Redesigning a minibinder for a Thalassoglobus PilZ domain

The binder covers a patch of strands and loops on a PilZ domain-containing protein from Thalassoglobus. Isoleucine, methionine, phenylalanine and proline side chains make up its nonpolar part, with arginines and acidic residues alongside. The binder is a helical, 64-residue miniprotein that meets this surface through its first two helices. All structures and binding outcomes here come from computation, and none was measured.

Target sequence: MSSSSKSTSETSTPVCRRKGERSPLPVEVKILVAERAISGIVRDVTMDTKGGGHAIGISLMHFEPLSVDSEYVCQTVTQVKQLPGEFKVQVRWCRYFEDEAFVSGGIIQ

Starting binder: NRKIMFEALLKVLPKMKEKGVSEKKFDKVFEVFREGLKEMKKNPGNSEKIAEFYIKKMEKIIDQ

Each trial alters the best design so far, initially the starting binder, and is compared with it. Substitutions carry forward only where stated.

Trial 1. Q: How does the binder fare with p.Lys17Arg in helix 1 and p.Leu37Ala in helix 2? A: It scores below the starting design. Arg17 keeps lysine's contact with target Val27 and adds a hydrogen bond to the target backbone at Pro26. Ala37, however, trades target Phe97 and Glu98 for Asp99, and binder Arg34 loses its hydrogen bond to the Phe97 backbone. The losses may outweigh the gain, though this pair cannot separate them.

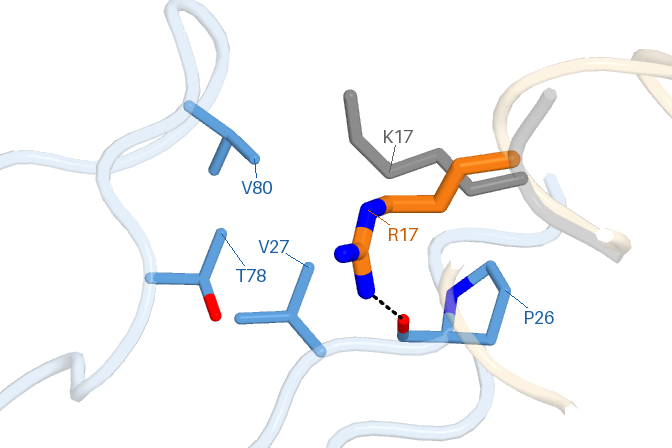
The p.Lys17Arg site with target Pro26, Val27 and Val80, where, as in all close-ups, the old side chain is gray, the new one orange and the target blue. The close-ups each come from a single predicted structure, whose polar contacts are dashed; the description keeps to bonds found in a majority of the models.

Trial 2. Q: What comes of p.Leu13Val in helix 1 together with p.Leu37Phe? A: The pair scores far below the starting design. The shorter Val13 still meets target Pro26 and Ile41 but misses Val27, as binder Lys17 now does too. Phe37 extends to target Phe63 and Glu100, yet binder Arg34 again loses its backbone hydrogen bond. Either substitution could be responsible, and the added contacts do not compensate.

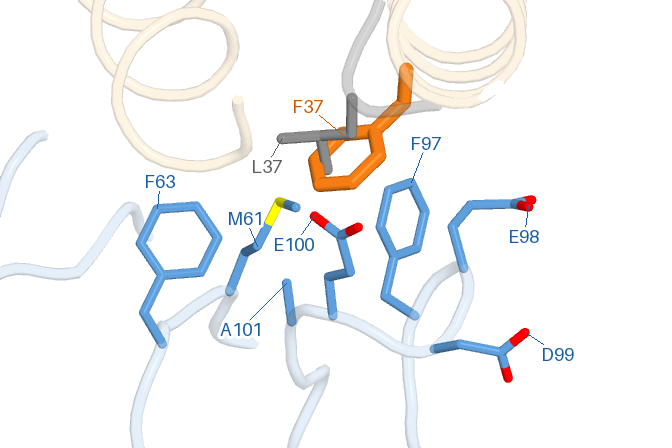
The p.Leu37Phe site with target Phe63, Phe97, Glu98 and Glu100.

Trial 3. Q: What does p.Phe6Ala in helix 1 do? A: It scores about level with the starting design. Phenylalanine spans target Ser39, Gly40, Ile41 and Phe63, whereas alanine touches only Phe63. Despite its broad reach, the ring apparently contributes little overall.

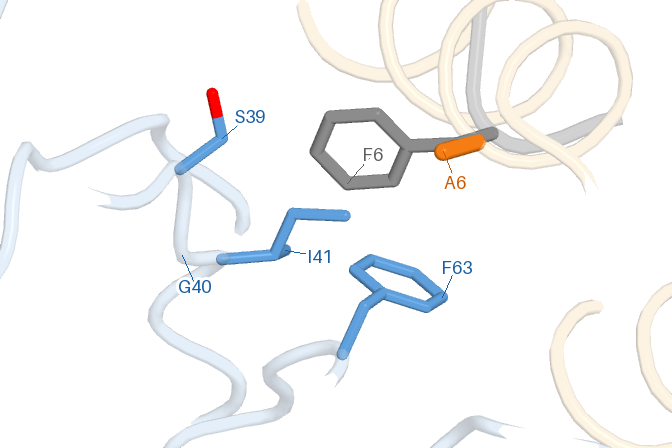
The p.Phe6Ala site with target Ser39, Gly40, Ile41 and Phe63.

Trial 4. Q: How does p.Leu10Ile in helix 1 compare? A: It scores below the starting design. Both side chains touch target Glu28 and Ile41, so the contacts offer no explanation. Isoleucine branches nearer the backbone, which may suit the helix or the local fit less well.

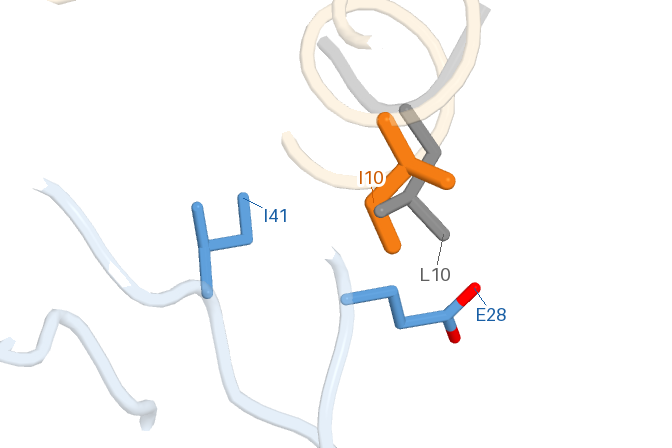
The p.Leu10Ile site with target Glu28 and Ile41.

Trial 5. Q: What follows from p.Phe33Leu and p.Arg34His, neighbors in helix 2? A: This design scores far below the starting one. Originally, Phe33 lies against target Met61, Phe63 and Phe97, while Arg34 touches Glu98 and hydrogen-bonds to the Phe97 backbone. The variant cannot be placed reliably on the target, so its contacts are unknown. Shortening both side chains may remove an anchor.

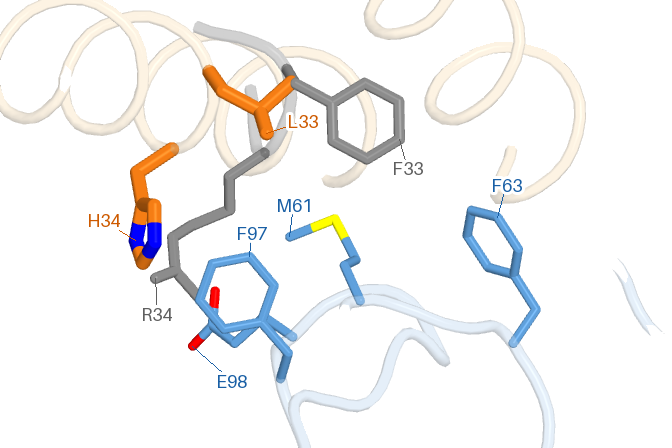
The p.Phe33Leu and p.Arg34His sites with target Met61, Phe63, Phe97 and Glu98.

Trial 6. Q: Where does p.Phe26Trp in helix 2 leave the design? A: It scores below the starting binder. Tryptophan keeps the contacts with target Pro24, Pro26 and Arg43 and adds a hydrogen bond to the Arg43 backbone. But binder Leu13 comes away from target Val27, suggesting that the larger ring disturbs how helix 1 sits.

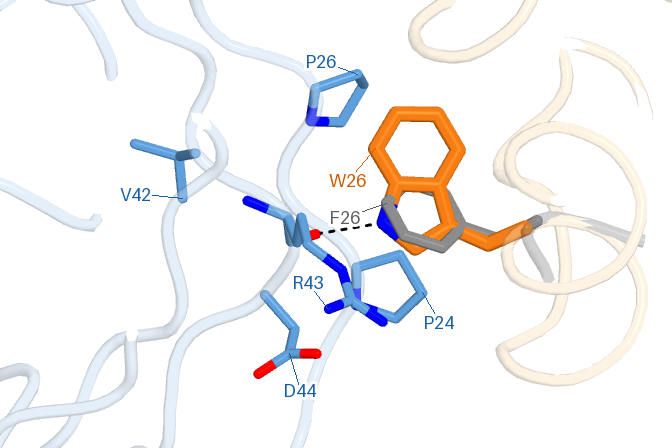
The p.Phe26Trp site with target Pro24, Pro26 and Arg43.

Trial 7. Q: What does p.Leu37Ala do by itself? A: It scores far below the starting design. Alanine touches target Glu98 and Glu100 but cannot reach Phe97. Binder Arg34 loses its backbone hydrogen bond and binder Arg2 its salt bridge to target Glu100, while helix 1 gains contacts around target Met61 to Phe63. Leucine probably holds this end of the interface in position. The milder drop in trial 1 suggests that Arg17 offset some of the cost.

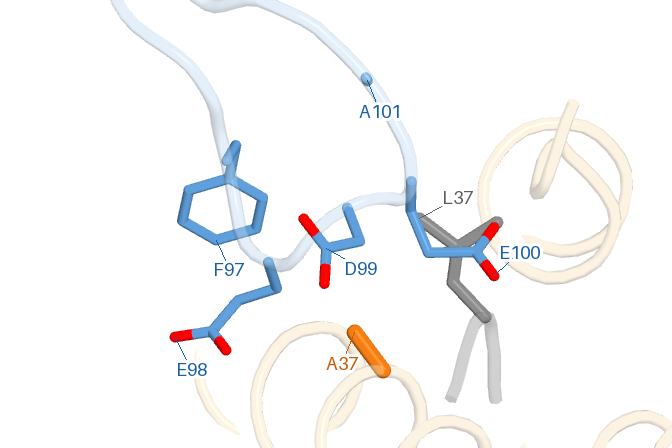
The p.Leu37Ala site with target Phe97, Glu98 and Glu100.

Trial 8. Q: What is the effect of p.Phe26Ser? A: It scores above the starting design and is carried forward in the new best design so far. Serine retains target Pro24 but gives up Pro26 and Arg43, so added contact at this position is not the reason. Together with the tryptophan result, this suggests that a bulky ring is a burden here, and a small polar side chain may let the helices settle more comfortably.

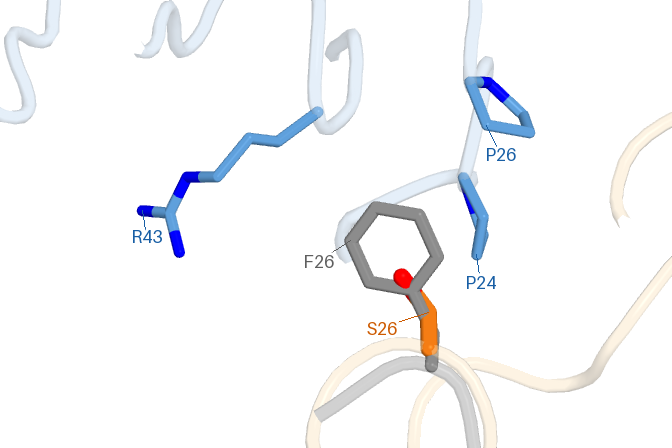
The p.Phe26Ser site with target Pro24, Pro26 and Arg43.

Trial 9. Q: With Ser26 in place, what do p.Arg2Leu and p.Lys17Gln in helix 1 bring? A: The pair scores about the same as the best design so far. Leu2 touches target Phe63 and Glu100 but lacks arginine's hydrogen bond to the former's backbone and salt bridge to the latter. Gln17 leaves target Val27 and Val80 and hydrogen-bonds to the Pro26 backbone. Either both positions are tolerant or the effects cancel.

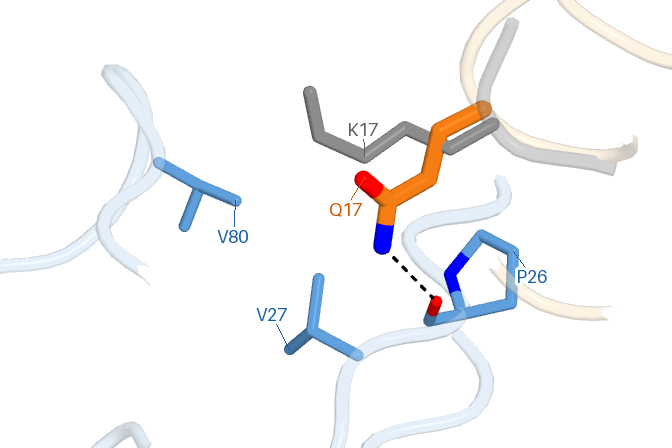
The p.Lys17Gln site with target Pro26, Val27 and Val80.

Trial 10. Q: How do p.Phe33Val and p.Lys38Tyr in helix 2 fare? A: Together they score below the best design so far. Val33 keeps target Met61 but loses Phe63 and Phe97, while Tyr38 touches target Glu98 as lysine does, without the complementary charge. Helix 1 also loses its contacts with target Val27. The missing aromatic packing is a plausible cause, though it is not tested alone.

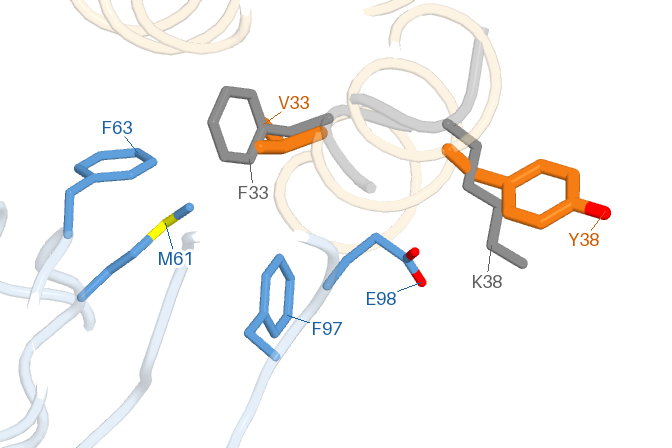
The p.Phe33Val and p.Lys38Tyr sites with target Met61, Phe63, Phe97 and Glu98.

Trial 11. Q: What happens with p.Leu9Tyr in helix 1? A: The design scores far below the best design so far. Tyrosine meets target Ile41, as leucine does, but binder Leu13 loses that residue and binder Lys17 loses target Val27 and Val80. The large ring may pry the rest of the helix away.

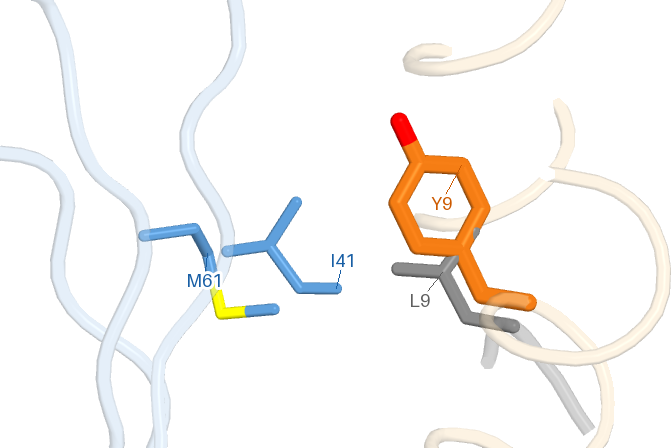
The p.Leu9Tyr site with target Ile41 and Met61.

Trial 12. Q: What results from p.Glu23Arg and p.Arg34Gln in helix 2? A: This variant scores below the best design so far. Glu23 forms a salt bridge with target Arg22, whereas Arg23 brings a like charge and touches Pro24 instead. Gln34 stays against target Phe97 and Glu98 without arginine's backbone hydrogen bond. Either loss could account for the drop.

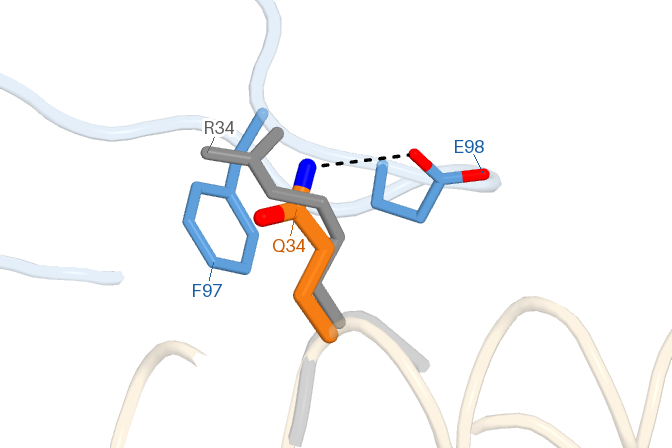
The p.Arg34Gln site with target Phe97 and Glu98.

Trial 13. Q: How does p.Phe30Leu in helix 2 fare alongside p.Tyr54Phe in helix 3? A: The combination scores below the best design so far. Phe30 spans target Arg43 and Met61, but leucine reaches only Arg43. Binder Arg34 gains a salt bridge to target Glu98. Neither residue at position 54 makes lasting contact with the target, so Leu30 is the likelier cause, although an effect on the binder's fold remains possible.

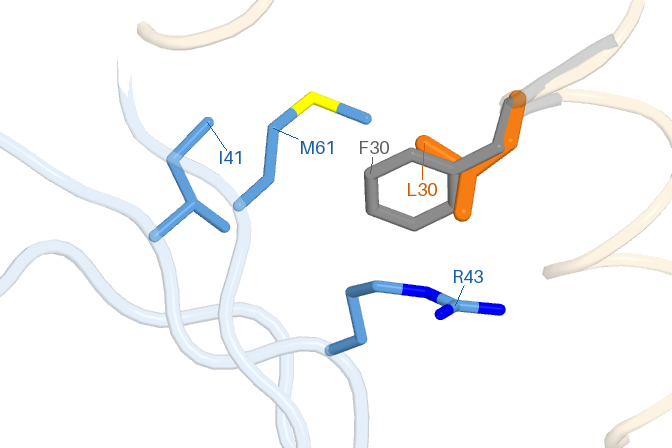
The p.Phe30Leu site with target Ile41, Arg43 and Met61.

Trial 14. Q: What do p.Leu9Ile in helix 1 and p.Lys41Ile in helix 2 change? A: The design scores roughly even with the best design so far. Ile9 preserves leucine's contact with target Ile41. At binder position 41, isoleucine rests against target Asp99, which lysine only grazes. Position 9 seems to accept a leucine-sized aliphatic side chain more readily than tyrosine.

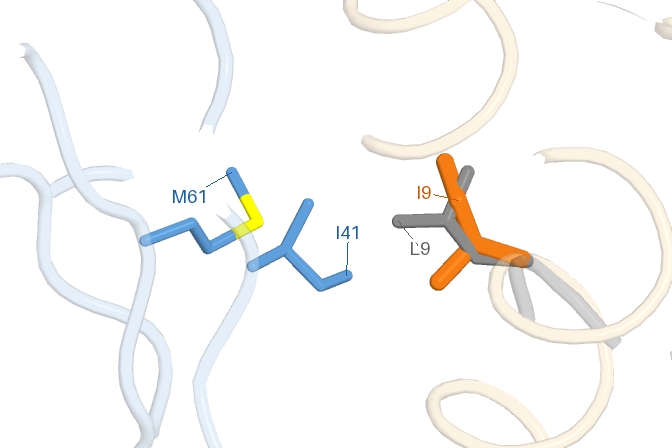
The p.Leu9Ile site with target Ile41 and Met61.

Trial 15. Q: What is the outcome of p.Arg34Ile? A: It scores below the best design so far. Isoleucine touches target Phe97, Glu98 and now Glu100, but its side chain cannot hydrogen-bond to the Phe97 backbone. Binder Phe33 also loses Phe97, and binder Arg2 loses its salt bridge, although binder Lys38 gains one with Glu98. Arginine's long reach and hydrogen-bond donors appear to suit this acidic stretch.

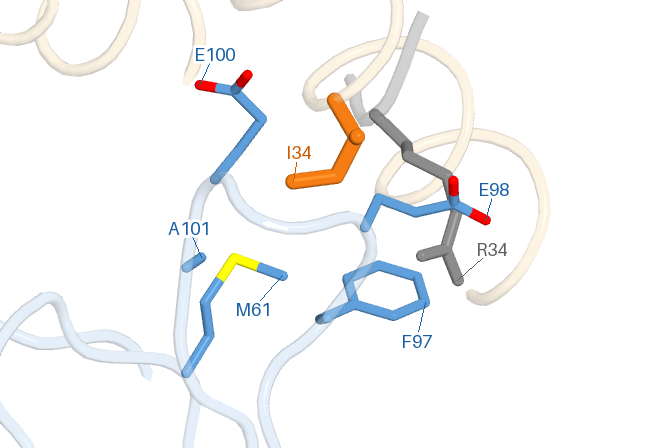
The p.Arg34Ile site with target Phe97, Glu98 and Glu100.

Trial 16. Q: How does p.Phe30Ile compare? A: It scores far below the best design so far. Isoleucine keeps target Met61 and picks up Phe97 but abandons Arg43. Neither it nor leucine spans both Arg43 and Met61, as the flat ring does. Its branching near the backbone may add a further cost in a helix.

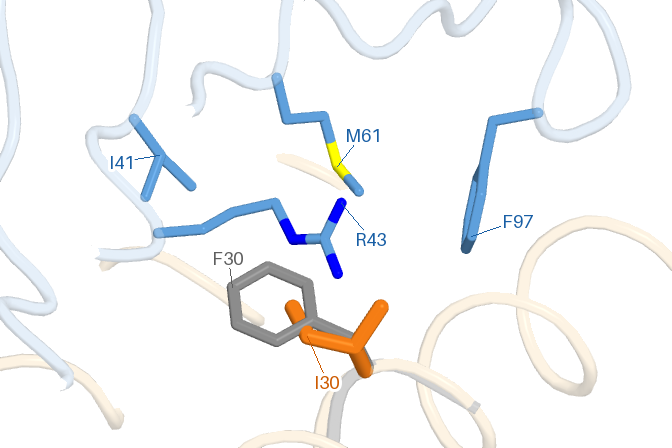
The p.Phe30Ile site with target Arg43, Met61 and Phe97.

Trial 17. Q: What comes of p.Asp27Tyr in helix 2? A: It scores on a par with the best design so far. Aspartate forms a salt bridge with target Arg22, while tyrosine finds no consistent partner on the target. That bridge seems dispensable, perhaps because binder Glu23 also pairs with Arg22.

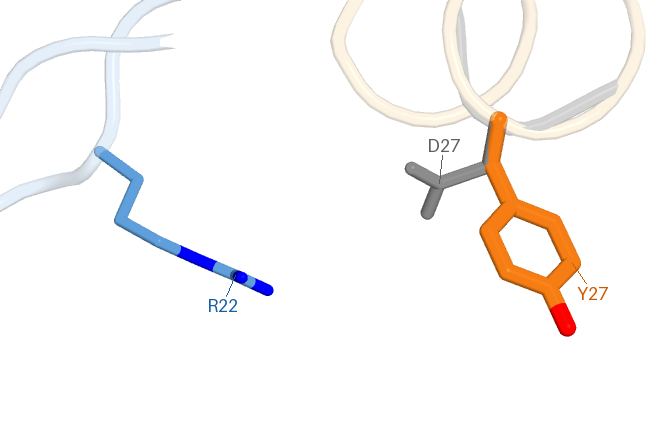
The p.Asp27Tyr site with target Arg22.

Trial 18. Q: How does the binder fare with p.Arg2Lys and p.Glu23Met? A: It scores above the best design so far, and both substitutions are kept. Lys2 retains the salt bridge to target Glu100 and the contact with Phe63, though not the backbone hydrogen bond. Met23 gives up glutamate's salt bridge but lies along target Arg22, Ser23, Pro24 and Asp44. This broader fit of a flexible, uncharged side chain may explain the gain, but neither substitution is tested alone.

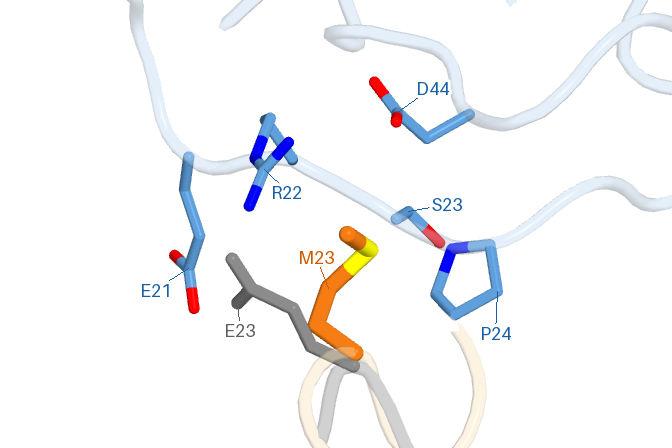
The p.Glu23Met site with target Arg22, Ser23, Pro24 and Asp44.

The best design overall carries p.Arg2Lys, p.Glu23Met and p.Phe26Ser. It scores far above the starting binder, and its interface is predicted with confidence.

Final binder: NKKIMFEALLKVLPKMKEKGVSMKKSDKVFEVFREGLKEMKKNPGNSEKIAEFYIKKMEKIIDQ

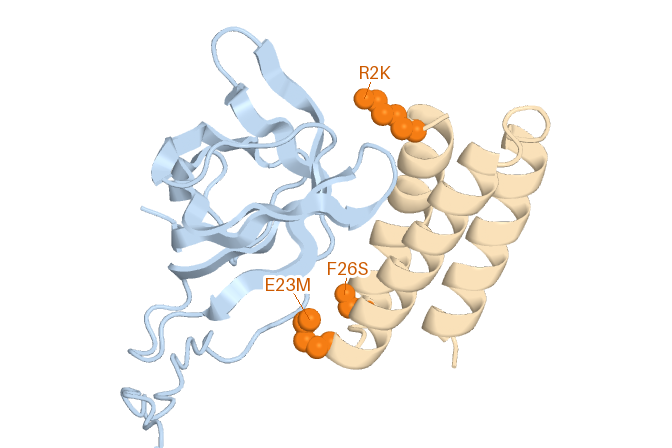
The final complex, with the target pale blue, the binder pale orange and the side chains that differ from the start as orange spheres.

For this target, the predictions favor an interface carried by helix 2: Phe30 across target Arg43 and Met61, Arg34 hydrogen-bonding to the backbone of target Phe97, and Leu37 against that residue. Paired trials also point to Phe33 among target Met61, Phe63 and Phe97. In helix 1, they favor medium-sized aliphatic side chains over target Ile41, with leucine or isoleucine at 9, leucine at 10 and probably leucine at 13.

Near the target's Arg22 to Pro26 loop, the predictions favor a small serine at binder position 26 and, tested only alongside Lys2, methionine at 23. Binder positions 6 and 27 appear tolerant. The changes to avoid are large rings at 9 and 26, isoleucine at 10, 30 or 34, and alanine at 37. An extra contact or hydrogen bond is not expected to help if it unseats the side chains around it.